A binder for this site had to solve two chemical problems on one largely helical surface: pairing with a stretch crowded with charged and polar side chains, and covering an adjoining patch of aromatic and aliphatic ones. The target was a TIGR00153 family protein from the Nitrospinae/Tectomicrobia group.

Target sequence: MRAIVQLFTKSPFGALQEHMVASGECVDRVRSMFEALLAGDHEELASIAKDISKIEHRADEIKNEIRDSLPRSIFLPVDRADLLSVLSQQDSIPDTVEDIAFLLTVRRTFVPPSWEDPLIAYVDRCVGTFRSTFEVMDSLEGLLEVGLAGPEADEVLEKIDTVGQLEWKADKAQFDMLRLMFDMEDDLKPVDLFWWSKILREVGDIANYSEKTVDRIRLMLYKK

The starting design was a 64-residue minibinder: DDERRFARKQLNILMDMVKELKKFDSPSAREVIAFLKSIYDRFLEDYGDDPELNEIFRRLRALF

Backbone model:
Amino acid sequence: MRAIVQLFTKSPFGALQEHMVASGECVDRVRSMFEALLAGDHEELASIAKDISKIEHRADEIKNEIRDSLPRSIFLPVDRADLLSVLSQQDSIPDTVEDIAFLLTVRRTFVPPSWEDPLIAYVDRCVGTFRSTFEVMDSLEGLLEVGLAGPEADEVLEKIDTVGQLEWKADKAQFDMLRLMFDMEDDLKPVDLFWWSKILREVGDIANYSEKTVDRIRLMLYKK
Amino acid sequence: DDERRFARKQLNILMDMVKELKKFDSPSAREVIAFLKSIYDRFLEDYGDDPELNEIFRRLRALF
Repeated sequence: MRAIVQLFTKSPFGALQEHMVASGECVDRVRSMFEALLAGDHEELASIAKDISKIEHRADEIKNEIRDSLPRSIFLPVDRADLLSVLSQQDSIPDTVEDIAFLLTVRRTFVPPSWEDPLIAYVDRCVGTFRSTFEVMDSLEGLLEVGLAGPEADEVLEKIDTVGQLEWKADKAQFDMLRLMFDMEDDLKPVDLFWWSKILREVGDIANYSEKTVDRIRLMLYKK
Repeated sequence: DDERRFARKQLNILMDMVKELKKFDSPSAREVIAFLKSIYDRFLEDYGDDPELNEIFRRLRALF
């Protein structure tokens, strides 16, 4: 078991973490996309969007490699279905970031000045939720070494609870942003309302898929 | 190849948006659909000769 865990291409948690690293590279660019949007720097925004698309493609390739390798693995400490469920949730994160990049680049979107601080705060909450999920996923190889149980598993379950609390706060911040938008609806065109509702939802989905990822880990740990 | 993959994903996003908006019978929804049509027309101008995108262009055109 330990020799297999040390070989990243043969460890399922190491492979999931490799995908999470690529997902994190996408998420790491989200705040700078919104900073470029607020600055009116459309060239920088387009440049960031191109980087995100390349990283998302790499994440998709890692996902496909994981899915292709699972039939050959004879030492799986957990069910293949559980691993595929976790992978499915985490693979939605780079997809979501790429969708945000599309929404921000295909149309020059008006940003009300009163939104600038709460929008960045909202983005930061969603990115922070992902970072908490990243910490959970990063701990799984070490947890595997002690049998996915005991005080170490209890510690991971507490981190998962924290992810859920952060996602709940991100969901509240999304609602607050929607309330700001509807308070201004007479000052916004129908396209602005529709576009912002999509952008705000996609940003929130970073936090949502982050929580769903660790919820699958929680279920997997309970089977032990 | 990267540009085609990106365009296909963007056209799928547009398709989902049009499907969502068509559930409403309102002037505001029609205005947004008209805007989405303008994005479709730009994609058709840029990628309309790509045979691998023909099917998604056809499916999306049928929704407008």

All structures and changes in binding described here were predicted by computation, and none was measured. Each step made one mutation in the baseline, the best design up to that point.

The first step, p.Arg5Tyr, replaced an arginine in the binder's first helix that lay against target His57 and hydrogen-bonded to it. For this variant, the predicted strength of binding grew. The tyrosine formed a hydrogen bond to target Glu56 and rested against Glu56, His57 and Asp60, probably benefiting from a broad ring tipped with a hydroxyl. The variant became the baseline.

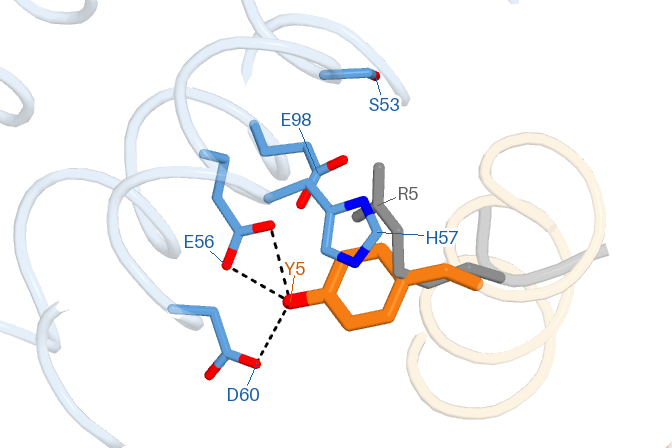
The p.Arg5Tyr site with target Glu56, His57 and Asp60, showing the old side chain in gray, the new one in orange and target residues in blue. The close-ups each come from a single predicted structure, whose polar contacts are dashed; only those that persist from model to model count as bonds in the text.

In the second helix, p.Val32Ile enlarged a side chain nestled against target Pro190, Val191 and Phe194. Following this mutation, the modelled complex showed impaired binding. Isoleucine touched the same three residues, so the contacts did not explain the loss, though the space may have been too tight for another carbon. Valine was retained.

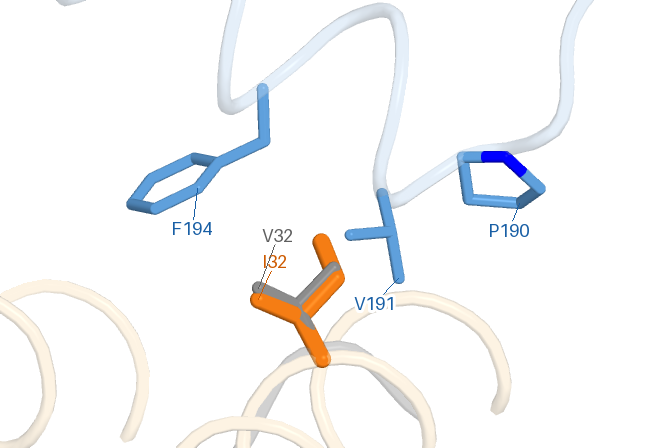
The p.Val32Ile site with target Pro190, Val191 and Phe194.

The mutation p.Phe6Arg removed a ring that, in the current baseline, leaned on target Ser53. In the model, it appeared to leave the binder better at binding the target. Arginine hydrogen-bonded to Ser53, and binder Ile39 gained contact with target Trp195. A long hydrogen-bond donor plausibly suited these polar surroundings better than a phenyl ring, and it was carried forward.

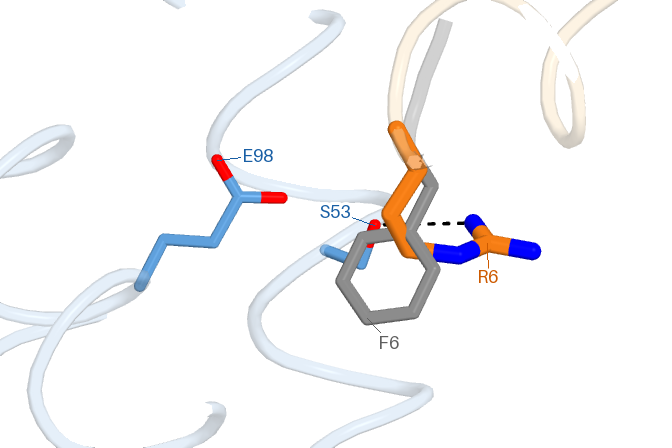
The p.Phe6Arg site with target Ser53 and Glu98.

Next, p.Asp2Glu lengthened an acidic side chain that hydrogen-bonded to target His57. With this mutation, the binder was expected to bind about equally well. Glutamate touched His57 without the hydrogen bond, suggesting that the bond was worth little. The baseline stood.

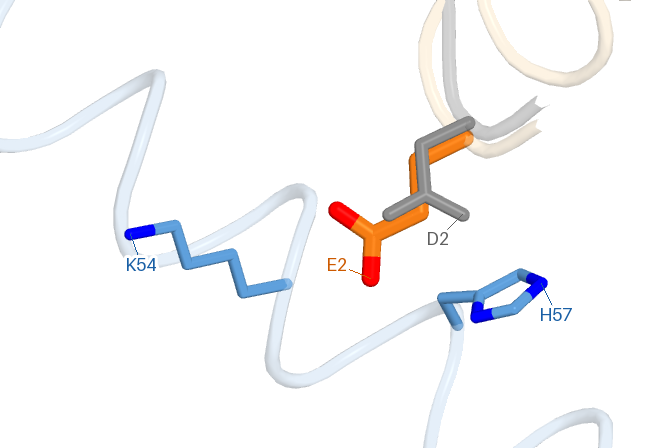
The p.Asp2Glu site with target Lys54 and His57.

The mutation p.Arg42Tyr altered a second-helix residue that, in this baseline, donated a hydrogen bond to the backbone of target Val106. Predicted recognition of the target was far poorer than in the baseline. Tyrosine found no lasting partner, and binder Ile39 lost touch with target Trp195. Arginine, which probably reached the backbone through its length and flexibility, was kept.

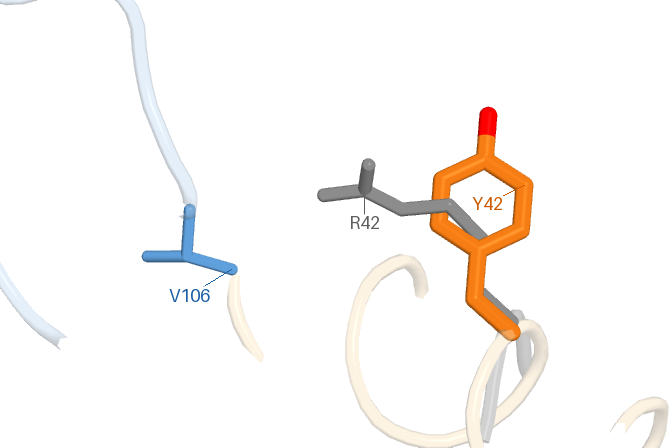
The p.Arg42Tyr site with target Val106.

With p.Asp2Phe, the aspartate bonded to target His57 gave way to an aromatic ring. The complex was then predicted to be more stable. Phenylalanine spread across target Lys50, Ser53, Lys54 and His57, while binder Glu3 gained a salt bridge to Lys50, Arg6 also met Lys50, and Met17 reached target Leu103. These gains apparently outweighed the loss of a hydrogen bond from binder Tyr5 to target Asp60 and of the Ile39 contact with Trp195. Lysine stems and histidine rings offer good surfaces for a phenyl group, even in a polar region. This variant became the baseline.

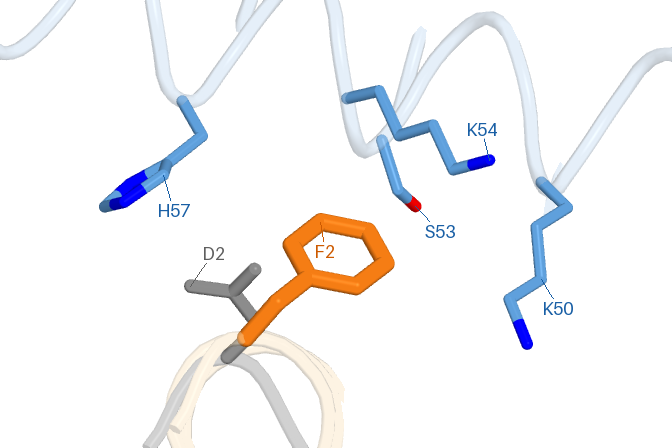
The p.Asp2Phe site with target Lys50, Ser53, Lys54 and His57.

The mutation p.Lys19Ala shortened a first-helix residue with no persistent contact to the target. For this variant, the computed strength of binding stayed about the same. Alanine likewise touched no target residue, as expected for a position outside the interface, and renewed contact between binder Ile39 and target Trp195 brought no evident benefit. The mutation was not adopted.

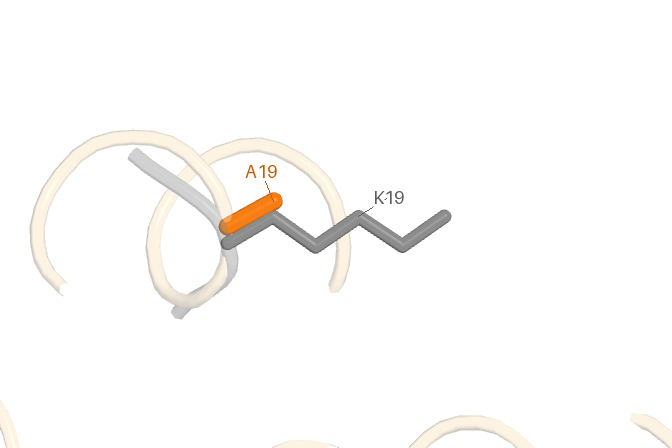
The p.Lys19Ala site, with no target residue close enough to be drawn.

In p.Arg6Lys, another cation replaced the arginine that lay along target Lys50 and Ser53 and hydrogen-bonded to the serine. The modelled complex showed impaired binding. Lysine only grazed Ser53, and binder Phe2 and Glu3 both lost hold of Lys50. Positive charge alone seemed insufficient without the broad guanidinium group, so arginine stayed.

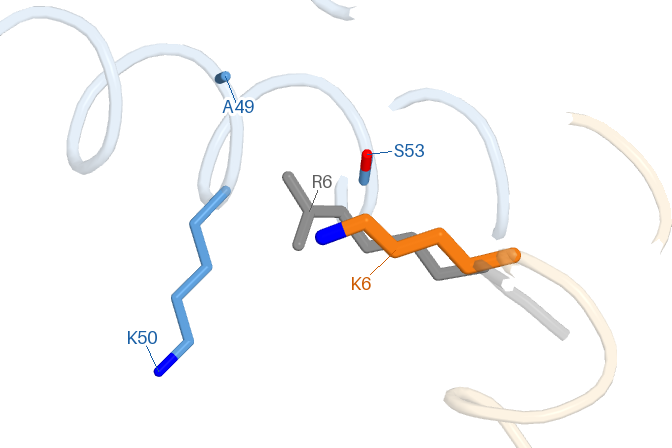
The p.Arg6Lys site with target Ala49, Lys50 and Ser53.

The mutation p.Glu20Gln neutralized the binder's salt-bridge partner for target Lys198. In the model, it left the binder no better or worse at binding. Glutamine merely brushed target Phe194 and Lys198. The bridge may have contributed little, as is common when water competes for both charges. The baseline was unchanged.

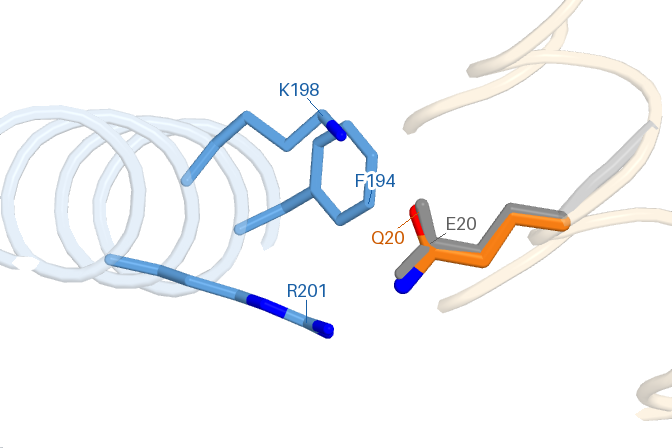
The p.Glu20Gln site with target Phe194, Lys198 and Arg201.

Another charge was removed by p.Lys9Asn, at a lysine that formed salt bridges with target Glu56, Asp95 and Glu98. The binder was expected to bind about as well as before. Asparagine hydrogen-bonded to both glutamates, and binder Tyr5 gained contact with target Asp60, which together may have compensated. Lysine remained in the baseline.

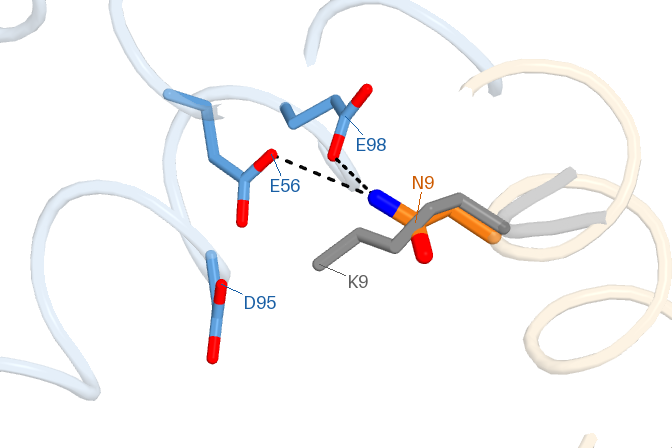
The p.Lys9Asn site with target Glu56, Asp95 and Glu98.

The mutation p.Tyr5Phe deleted the hydroxyl from a residue that hydrogen-bonded to target Glu56 and lay against Glu56 and His57. Predicted recognition was poorer than in the baseline. Phenylalanine kept only His57, and binder Phe2 and Arg6 parted from target Lys50, although Ile39 regained Trp195. The hydroxyl probably helped to seat this whole end of the helix, and tyrosine was kept.

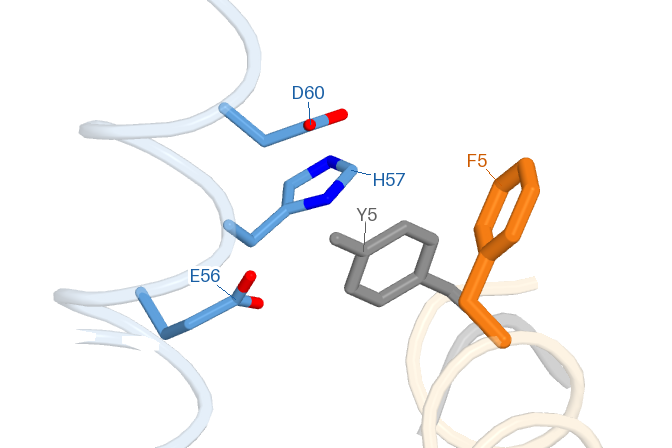
The p.Tyr5Phe site with target Glu56, His57 and Asp60.

With p.Val32Met, a long, flexible chain replaced the valine touching target Pro190, Val191 and Phe194. The complex was predicted to be much less stable. Methionine held the latter two, but both it and binder Glu31 lacked contact with Pro190. Together with the isoleucine result, this suggested that anything larger than valine crowded the site. Valine again stayed.

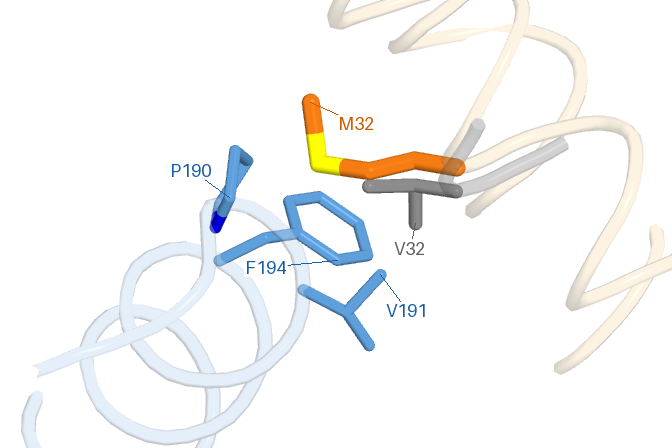
The p.Val32Met site with target Pro190, Val191 and Phe194.

The mutation p.Phe2Lys exchanged the ring covering target Lys50, Ser53, Lys54 and His57 for a cation. The predicted strength of binding shrank. Lysine touched only His57, binder Glu3 lost its salt bridge, and Tyr5 let go of target Glu56. Like the two acids tested here, lysine presumably lacked the needed flat surface, and the nearby target lysines may also have repelled it. Phenylalanine was retained.

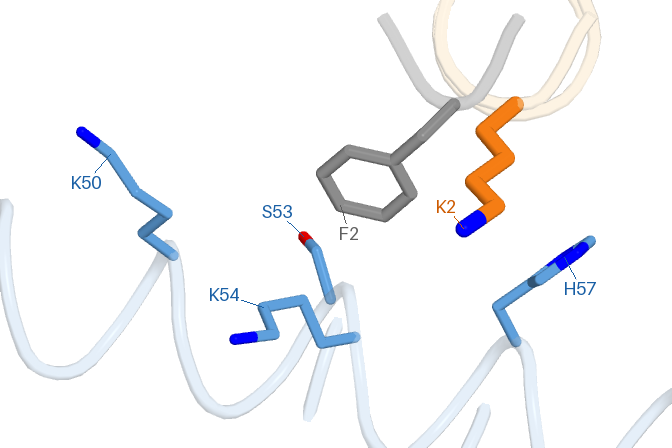
The p.Phe2Lys site with target Lys50, Ser53, Lys54 and His57.

In p.Met17Leu, a branched side chain replaced a methionine set among target Leu103, Phe194, Trp195 and Lys198. The modelled complex showed essentially unchanged binding. Leucine kept all of these but Leu103, so similar nonpolar bulk seemed sufficient. The baseline kept methionine.

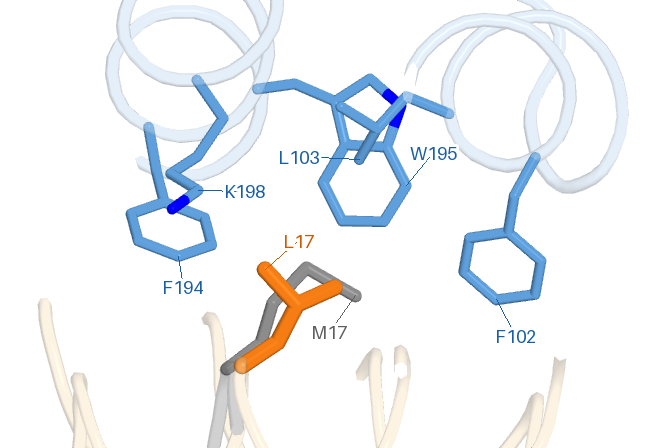
The p.Met17Leu site with target Phe102, Leu103, Phe194, Trp195 and Lys198.

The mutation p.Ser28Gln extended a second-helix serine resting on target Pro190. In the model, the binder appeared neither better nor worse at binding. Glutamine rested on the same proline, and binder Tyr5 picked up target Asp60. The longer side chain had found no additional partner, and it was not carried forward.

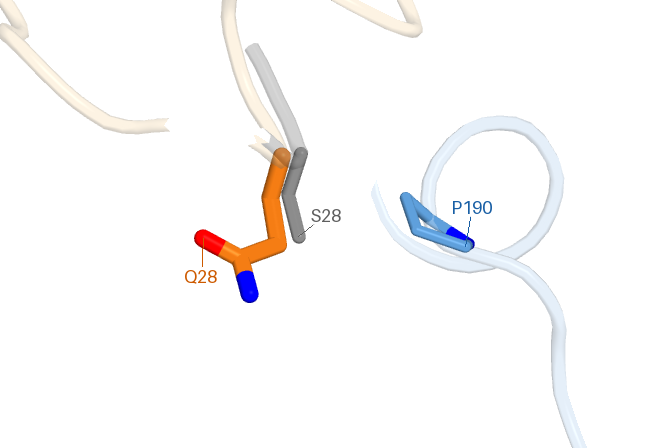
The p.Ser28Gln site with target Pro190.

With p.Tyr5His, a smaller polar ring replaced the tyrosine that engaged target Glu56 and His57. The binder was expected to bind worse. Histidine made no stable contact, and binder Phe2, Glu3 and Arg6 all lost target Lys50, while Ile39 regained Trp195. Histidine was probably too short to bond where the tyrosine hydroxyl had, so tyrosine stayed.

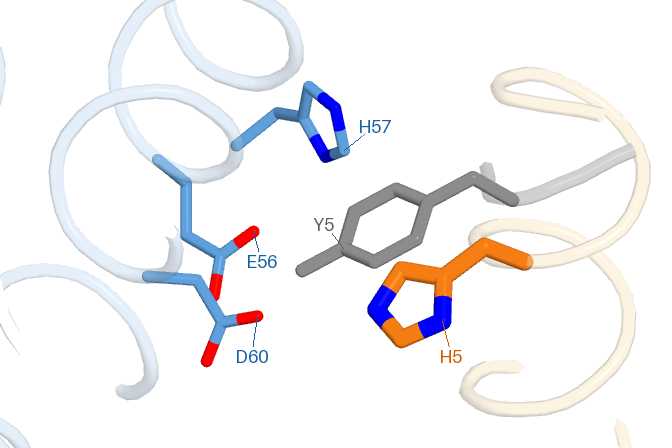
The p.Tyr5His site with target Glu56, His57 and Asp60.

The mutation p.Arg6Glu reversed the charge of the residue contacting target Lys50 and Ser53. Predicted recognition fell below that of the baseline. Glutamate still hydrogen-bonded to Ser53 but sat near the like charge of target Glu98, and binder Phe2 and Glu3 lost Lys50, though Ile39 again met Trp195. Given the lysine result as well, the position seemed to need both hydrogen bonding and a compatible charge. Arginine was retained.

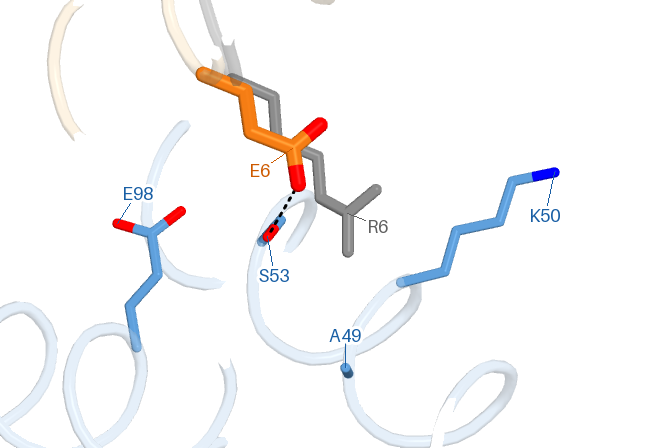
The p.Arg6Glu site with target Ala49, Lys50, Ser53 and Glu98.

The mutation p.Ile13Trp placed a large ring where a first-helix isoleucine met target Asp99 and Phe102. The complex was predicted to be less stable. Tryptophan touched target Phe102, Leu103 and Trp195, but binder Met17 lost the latter two. The indole apparently displaced a neighbor instead of filling empty space, and it was not adopted.

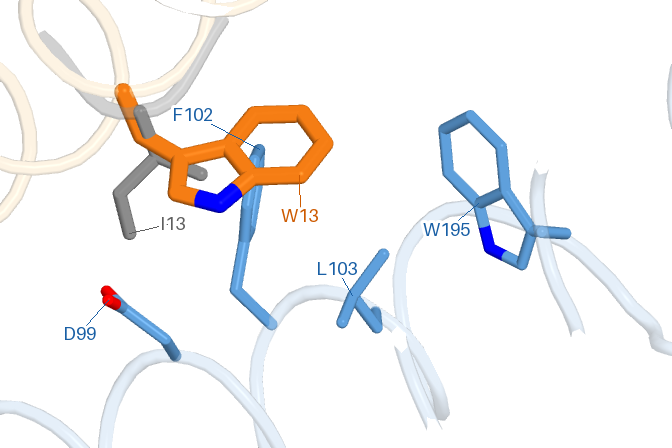
The p.Ile13Trp site with target Asp99, Phe102, Leu103 and Trp195.

The best design overall was therefore p.Asp2Phe/p.Arg5Tyr/p.Phe6Arg. It was predicted to bind far better than the starting design, and its interface was modelled with confidence.

Final sequence: DFERYRARKQLNILMDMVKELKKFDSPSAREVIAFLKSIYDRFLEDYGDDPELNEIFRRLRALF

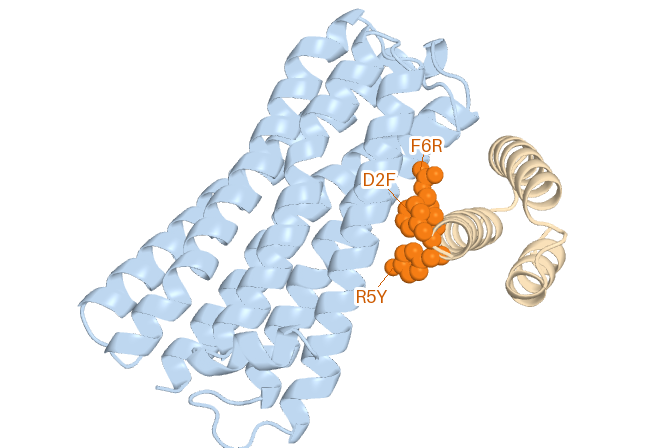
The final complex, with the target in pale blue, the binder in pale orange and the side chains that differ from the start as orange spheres.

Against the target's polar stretch, the predictions favored large side chains with flat ends early in the binder's first helix: phenylalanine at position 2 to cover Lys50 through His57, tyrosine at 5 to bond with Glu56, and arginine at 6 to bond with Ser53. Against the nonpolar patch, they favored moderate size: isoleucine at 13, methionine or leucine at 17, and valine at 32. Binder Leu21, Phe35, Leu36, Ile39 and Phe43 completed that face but were never varied. Arginine was strongly preferred to tyrosine at 42, although its backbone bond was not among the final model's contacts, while positions 9, 19, 20 and 28 tolerated the substitutions tried. The changes to avoid, by these predictions, were extra bulk at 13 or 32, a charged residue at 2, loss of the tyrosine hydroxyl at 5, and lysine or glutamate in place of arginine at 6.